# Reading antibody mutations against an acyl carrier protein

Our target was the acyl carrier protein from Corynebacterium: MDFNDKAASENAVKTGAEGPNVFASVAKILQDVGGISAEDVTPESRFTEDLAVSSLNYIELIVNAEDAFGVRIEDADAKDLTTVQDLIDFINTNKAD

The starting antibody Fv, with heavy (HC) and light (LC) chains each numbered sequentially: VH: EVQLVQSGAEVKKPGSSVKVSCKASGGSSRLAAISWVRQAPGQGLEWMGVIVPILDLANYAQKFQGRVTITADESTSTAYMELSSLRSEDTAVYYCARVLAKYSLFDYWGQGTLVTVSS VL: NFMLTQPHSVSESPGKTVTISCTRSSGSIGRLAVQWYQQRPGSAPTTVIYENNMRPSGVPDRFSGSIDSSSNSASLTISGLKTEDEADYYCQSFDNSIDHFVFGGGTKLTVL

The predicted pose of the binder on its target:
């Protein structure tokens, strides 16, 4: 029994269309997953301390980022991503051209 | 192809503790969260708690706060649920289930572990 | 904190359509997705609907899910009812403010 990942696949396909502005894409994911206003998000924002992202919302953020940008974020890396900029830097370093 | 295999049935006396294991195999266990859900005979599903292993954070339903401890060992892909101060009403089948975080969905369930609390 | 309320039982004849409701006590239904599980006796639950209205592969298209904002409820609808559909059905949602999962009380479907 498989679950439909079509929405996630569409986000990954759209990574190229949203590629120049990774920040805007991350801010949208935070809004969709955690209900966080995009106006409250800065590159310096810490997920837990500044944005109050819960543990499960953080996992949802990571999964959505992988799908949207075609990257793999291993558990060890996910632990070290503290700020929005940390995630942006990881994505820019690891996404396929 | 993900499988969750739980430890075998247990018979316990009131006042004791039980620890049930849940080993994940097949596929990737990355970024997984594991919930524990119980079902007393003839009753509905009752959520007990969840652990997010990479953060080493567990969150428990209020009813079980103080009696349940959920842990995980990433090296063995195994989660554990320990319930203390057992009473007869804790007799139930205990399930582990993987949380598919994208949908907050229990996408794979263990086979269940019957815990019987009787004198 | 919210509760999900389901009828205790429903019954219907083979070939007919049944609808099982799931009413949310506070906050808007479906804003955080509603999932539906089928459980046969002696077995673990399996997913029949996720994300309010999506079917996993392998689940027949006679299973469908919907949201009704006016009654603040979700519904599982099974058309072309078969005897193998006789099972317990649970709705489930999530409260992301406290990271808690919430199950409905379950509905026993009898196929006469």
């Amino acid at each position: 029994m498989d679950f439909n990942d079509k929405a996630a696949s569409e986000n990954a396909v759209k990574t190229g269309a949203e590629g120049p502005n990774v920040f805007a894409s991350v801010a949208k994911i935070l809004q969709d997953v955690g209900g966080i206003s995009a106006e409250d998000v800065t590159p310096e924002s810490r997920f837990t301390e500044d944005l109050a992202v819960s543990s499960l919302n953080y996992i949802e953020l990571i999964v959505n980022a992988e799908d949207a940008f075609g990257v793999r974020i291993e558990d060890a890396d996910a632990k070290d991503l503290t700020t929005v900029q940390d995630l942006i830097d990881f994505i820019n370093t690891n996404k396929a051209d | 192809e993900v499988q969750l295999v739980q430890s075998g049935a247990e018979v316990k006396k009131p006042g004791s503790s039980v620890k049930v294991s849940c080993k994940a195999s097949g596929g990737s266990s990355r970024l997984a969260a594991i919930s524990w859900v119980r079902q007393a005979p003839g009753q509905g599903l009752e959520w007990m708690g969840v652990i997010v292993p990479i953060l080493d954070l567990a969150n428990y339903a209020q009813k079980f706060q103080g009696r349940v401890t959920i842990t995980a060992d990433e090296s063995t892909s195994t989660a554990y649920m320990e319930l203390s101060s057992l009473r007869s009403e804790d007799t139930a089948v205990y399930y582990c289930a993987r949380v598919l975080a994208k949908y907050s969905l229990f996408d794979y369930w263990g086979q269940g572990t019957l815990v019987t609390v009787s004198s | 904190n919210f509760m999900l309320t389901q009828p205790h039982s429903v019954s219907e004849s083979p070939g007919k359509t049944v609808t099982i409701s799931c009413t949310r006590s506070s906050g808007s239904i479906g804003r955080l997705a509603v999932q539906w599980y089928q459980q046969r006796p002696g077995s673990a639950p399996t997913t029949v609907i996720y994300e309010n209205n999506m079917r996993p592969s392998g689940v027949p298209d006679r299973f469908s899910g919907s949201i009704d904002s006016s009654s603040n409820s979700a519904s599982l609808t099974i058309s072309g009812l078969k005897t193998e559909d006789e099972a317990d059905y649970y709705c489930q949602s999530f409260d992301n403010s406290i990271d808690h999962f919430v199950f409905g009380g379950g509905t026993k479907l009898t196929v006469l």

All structures and binding effects here were model predictions, and experiments might show otherwise.

## 1. HC 102 and HC 105

By the model's reckoning, the mutant with HC K to P at position 102 and HC L to G at position 105 bound more weakly than the baseline, our starting design. HC K102 had rested against target A8, and HC L105 against target F3. The mutant could not be placed reliably, so we could not tell which mutation mattered.

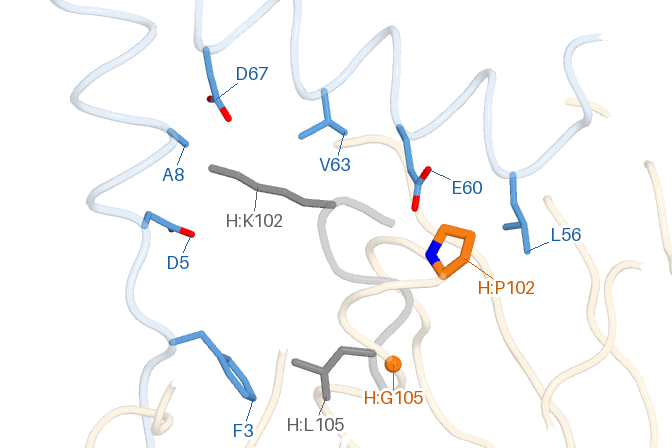
HC K to P at position 102 and L to G at position 105, overlaid on the earlier pose, with old side chains gray, new ones orange, and target residues including F3 and A8 blue. The close-ups each come from a single predicted structure, whose polar contacts are dashed; the text follows the consensus of the predictions, so the two can differ.

## 2. HC 57 and LC 57

Next came HC L to S at position 57 and LC S to N at position 57. The predicted outcome was a large improvement, and this mutant became the baseline. HC L57 had only grazed target S55, whereas the small, polar serine hydrogen-bonded to it. LC N57 kept a backbone-to-backbone hydrogen bond with target D2 and traded another hydrogen bond for packing. The mutations arrived together, so neither could claim the credit.

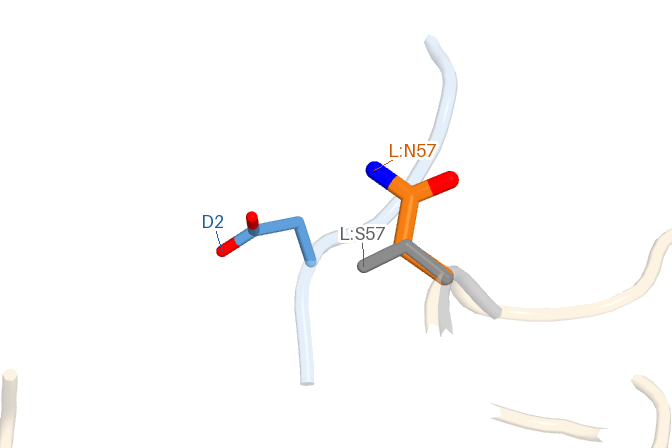
LC S to N at position 57 beside target D2, with the old binder overlaid on the new pose.

## 3. HC 103

Once HC Y to F at position 103 was made, the predicted interaction was essentially preserved, and the baseline stayed. The tyrosine had hydrogen-bonded to target D5 and the backbone of target N4. Phenylalanine, lacking the hydroxyl, held no lasting contact, so those bonds apparently contributed little.

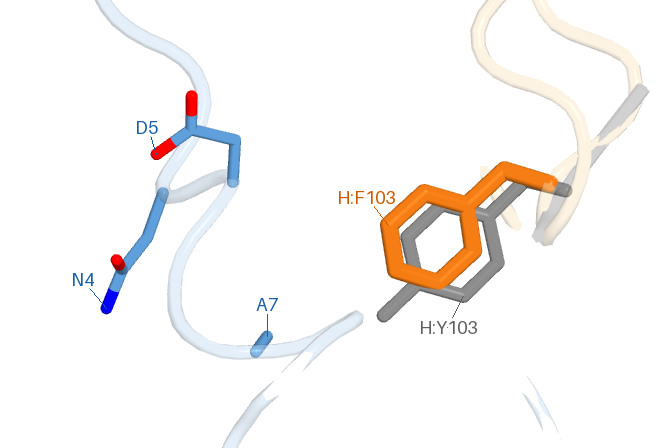
HC Y to F at position 103, near target N4, D5 and A7.

## 4. HC 101 and LC 99

The model judged the mutant with HC A to N at position 101 and LC D to L at position 99 far weaker than the baseline. The alanine had packed against target I59, and the aspartate had hydrogen-bonded to target S54. No trustworthy pose emerged, but either mismatch was plausible: a polar amide facing a hydrophobic side chain, or a leucine facing a hydroxyl.

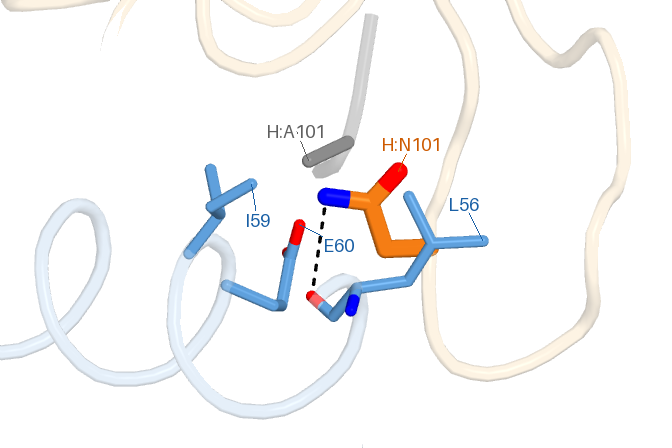
HC A to N at position 101, near target L56, I59 and E60.

## 5. HC 102 and LC 54

Here the binder received HC K to P at position 102 and LC M to K at position 54. Predicted binding declined. In this baseline, HC K102 touched target V63 and formed a salt bridge with target D67; uncharged proline kept only the packing. LC K54 lost methionine's contact with target N4, and hydrogen bonds to the target backbone disappeared elsewhere. Any of these losses might have contributed.

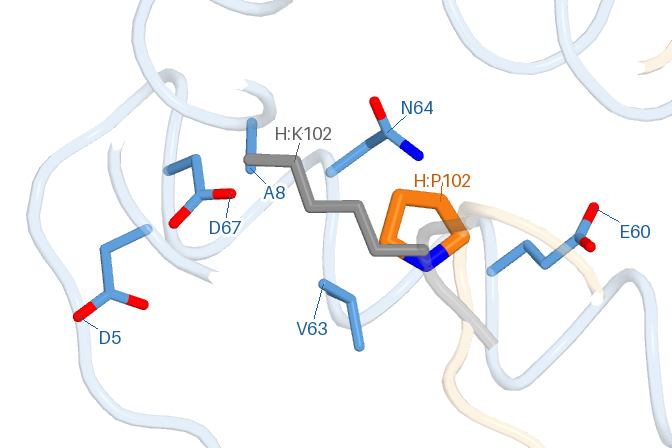
HC K to P at position 102, near target V63, N64 and D67.

## 6. HC 31 and HC 104

With HC L to Q at position 31 and HC S to T at position 104, the modelled interaction was undermined. HC L31 had lain against target I59 and I62, its backbone hydrogen-bonding to target D75. Glutamine kept none of this, while HC T104 merely brushed target L56. Lost hydrophobic packing was a likely cause, though it was not isolated.

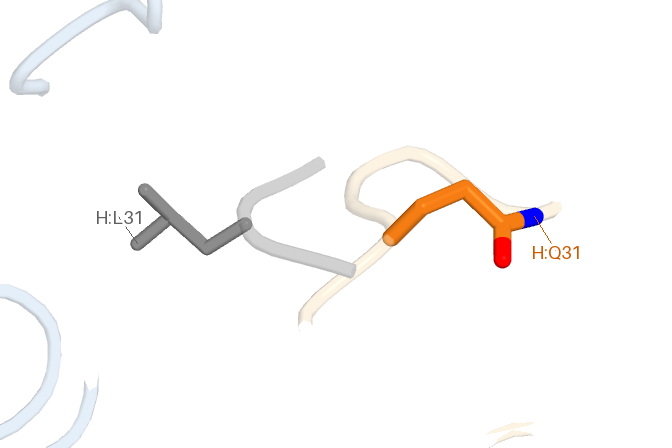
HC L to Q at position 31, with the old binder overlaid on the new pose and no target residue close enough to draw.

## 7. HC 52

By the model's estimate, the mutant with HC V to I at position 52 was a far weaker binder than the baseline. Both side chains touched target S55, L56 and I59. However, HC L31 lost target I62, and HC A101 lost target I59. One extra carbon in a snug spot may have pushed these other contacts apart.

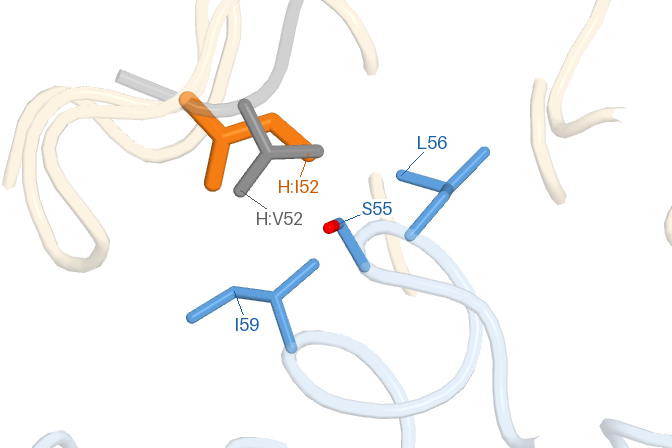
HC V to I at position 52, with target S55, L56 and I59.

## 8. LC 32

The next mutation was LC L to R at position 32. The computed outcome was an improvement, giving us a new baseline. Leucine had made no stable contact. The longer, positively charged arginine formed a salt bridge with target E60 and hydrogen-bonded to the backbone of target V33. These gains apparently outweighed packing lost elsewhere, on target F3, L56 and Y58.

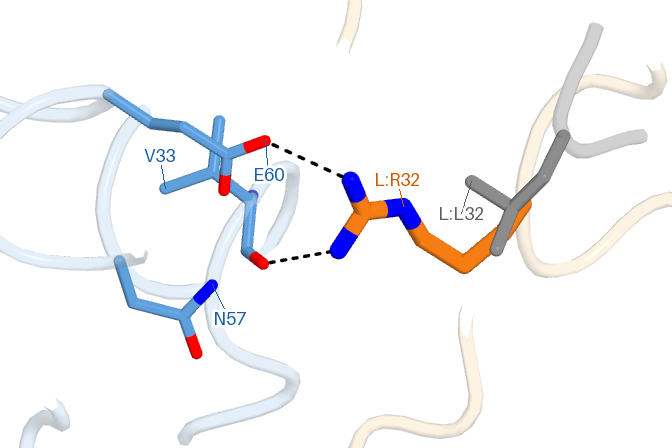
LC L to R at position 32, with target V33, N57 and E60.

## 9. LC 32

Once LC R to F at position 32 was made, the predicted interaction was weakened. Phenylalanine lost the bonds to target E60 and V33, and gains elsewhere, including a salt bridge from HC R30 to target E74, did not compensate. Like leucine, it offered bulk where the site seemed to reward charge and hydrogen bonding.

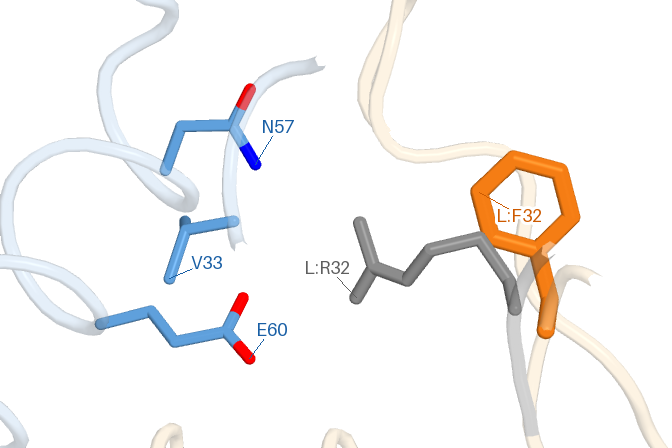
LC R to F at position 32, with target V33, N57 and E60.

## 10. HC 52 and LC 31

The model rated the mutant with HC V to H at position 52 and LC R to L at position 31 far weaker than the baseline. Histidine kept target S55 but exchanged target I59 for L56. The leucine lost arginine's faint contact with target D32 and G35. This again suggested that HC 52 tolerated larger residues poorly, although the LC mutation could have shared the blame.

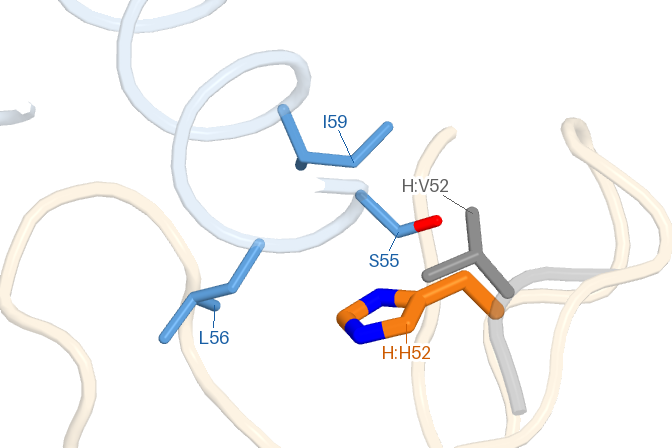
HC V to H at position 52, with target S55, L56 and I59.

## 11. HC 31 and LC 96

Then came HC L to R at position 31 and LC N to V at position 96. The predicted outcome was a steep decline. HC L31 had covered target I59, I62 and V63, while LC N96 only skimmed the target around G34. Putting a charge on that hydrophobic patch was probably costly, but with paired mutations and no dependable pose, this remained an inference.

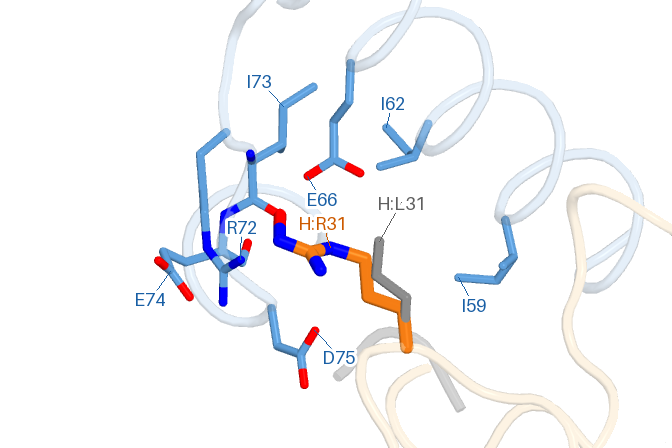
HC L to R at position 31, near target I59, I62, E66 and D75.

## 12. HC 29 and HC 30

After HC S to I at position 29 and HC R to Y at position 30, the modelled interaction was severely undermined. HC R30 had formed a salt bridge with target E66, hydrogen-bonded to the backbone of target I73, and leaned on target R72 despite their like charges. Tyrosine only packed against target D75, and HC I29 lost serine's glancing contact there. Losing the arginine's network seemed the likelier cause, though neither mutation was tested alone.

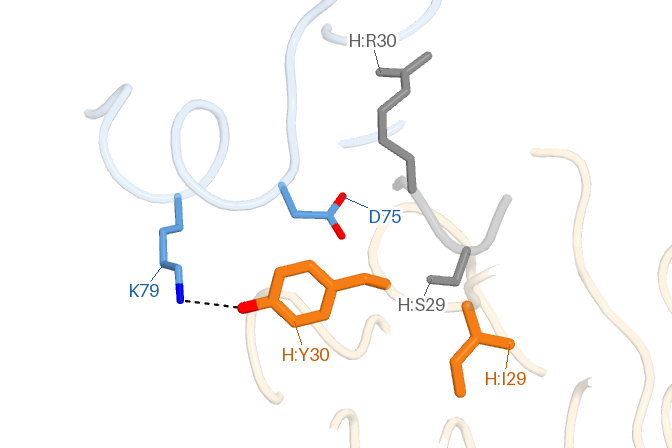
HC S to I at position 29 and R to Y at position 30, near target D75 and K79, with the old binder overlaid on the new pose.

## 13. LC 50

By the model's reckoning, the mutant with LC Y to L at position 50 bound about as well as the baseline, which was kept. This framework tyrosine had no persistent contact in the baseline. Leucine reached target F3, apparently to little benefit.

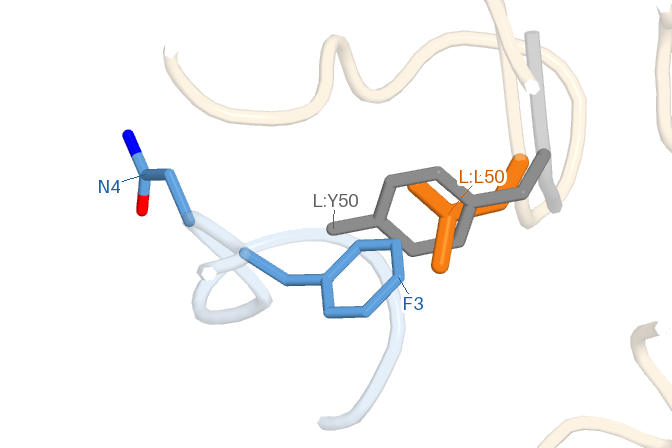
LC Y to L at position 50, near target F3 and N4.

## 14. LC 94 and LC 101

This mutant carried LC F to I at position 94 and LC F to V at position 101. The result was a decline in predicted binding. Both rings had pressed against target L56, and neither replacement held that contact. The smaller side chains were still hydrophobic but presumably lacked the reach.

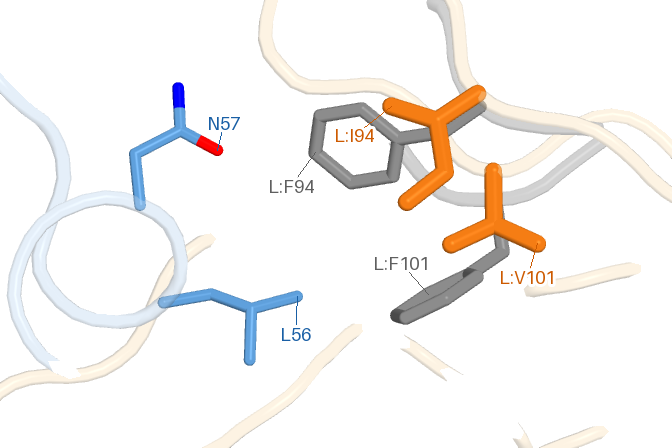
LC F to I at position 94 and F to V at position 101, near target L56 and N57.

## 15. LC 54

Once LC M to K at position 54 was made alone, the predicted interaction was roughly preserved, and the baseline stood. Neither residue engaged the target steadily. That pointed toward the proline as the trouble in mutant 5, although the baseline had changed since then.

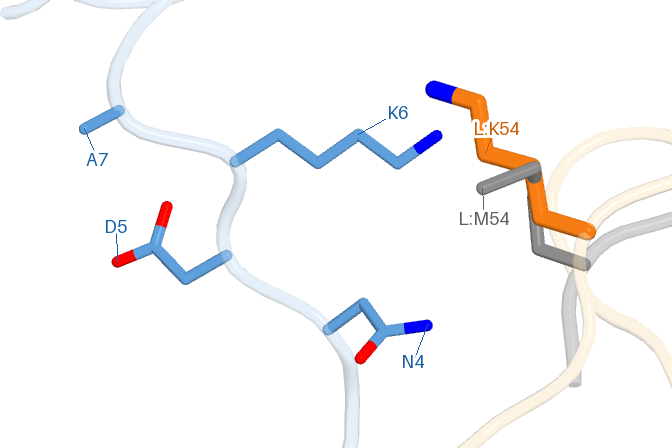
LC M to K at position 54, near target N4, D5, K6 and A7.

## What the predictions favored

The best design, predicted to bind far better than the start, carried HC L to S at position 57, LC S to N at position 57 and LC L to R at position 32.

Its sequence was: VH: EVQLVQSGAEVKKPGSSVKVSCKASGGSSRLAAISWVRQAPGQGLEWMGVIVPILDSANYAQKFQGRVTITADESTSTAYMELSSLRSEDTAVYYCARVLAKYSLFDYWGQGTLVTVSS VL: NFMLTQPHSVSESPGKTVTISCTRSSGSIGRRAVQWYQQRPGSAPTTVIYENNMRPNGVPDRFSGSIDSSSNSASLTISGLKTEDEADYYCQSFDNSIDHFVFGGGTKLTVL

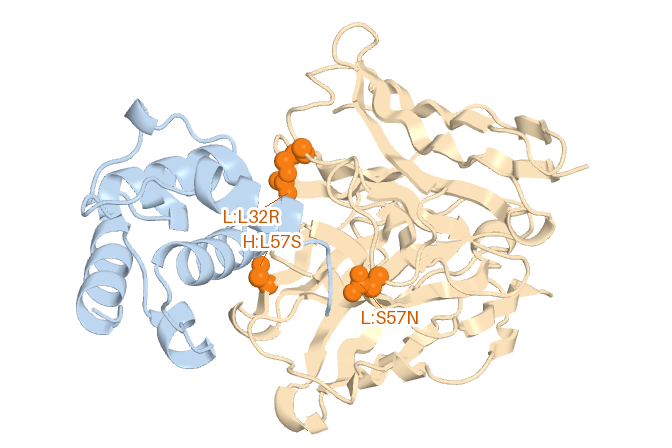
The whole final complex, with the target pale blue, the binder pale orange, and side chains that differ from the start as orange spheres.

So what did this target want? In a final interface modelled with moderate confidence, the predictions favored a closely fitted hydrophobic center. Leucine at HC 31 covered target I59, I62 and V63, while HC I54 and the compact HC V52 and HC A101 also met target I59. Aromatic rings at LC 94 and LC 101 reached target L56.

Around that center, they favored positive side chains facing acidic ones: HC R30 with target E66, HC K102 with target D67, and LC R32 with target E60. Short polar residues supplied hydrogen bonds, from HC S57 to target S55, HC S104 to target E60, and LC D99 to target S54. Contacts with the target's N-terminal segment seemed dispensable, and even LC N57 held none in the end.

The predictions argued against extra bulk at HC 52 and hydrophobic residues at LC 32. Less directly, through paired mutations, they discouraged polar or charged residues at HC 31, proline at HC 102, smaller side chains at LC 94 and LC 101, and replacing HC R30, HC A101 or LC D99.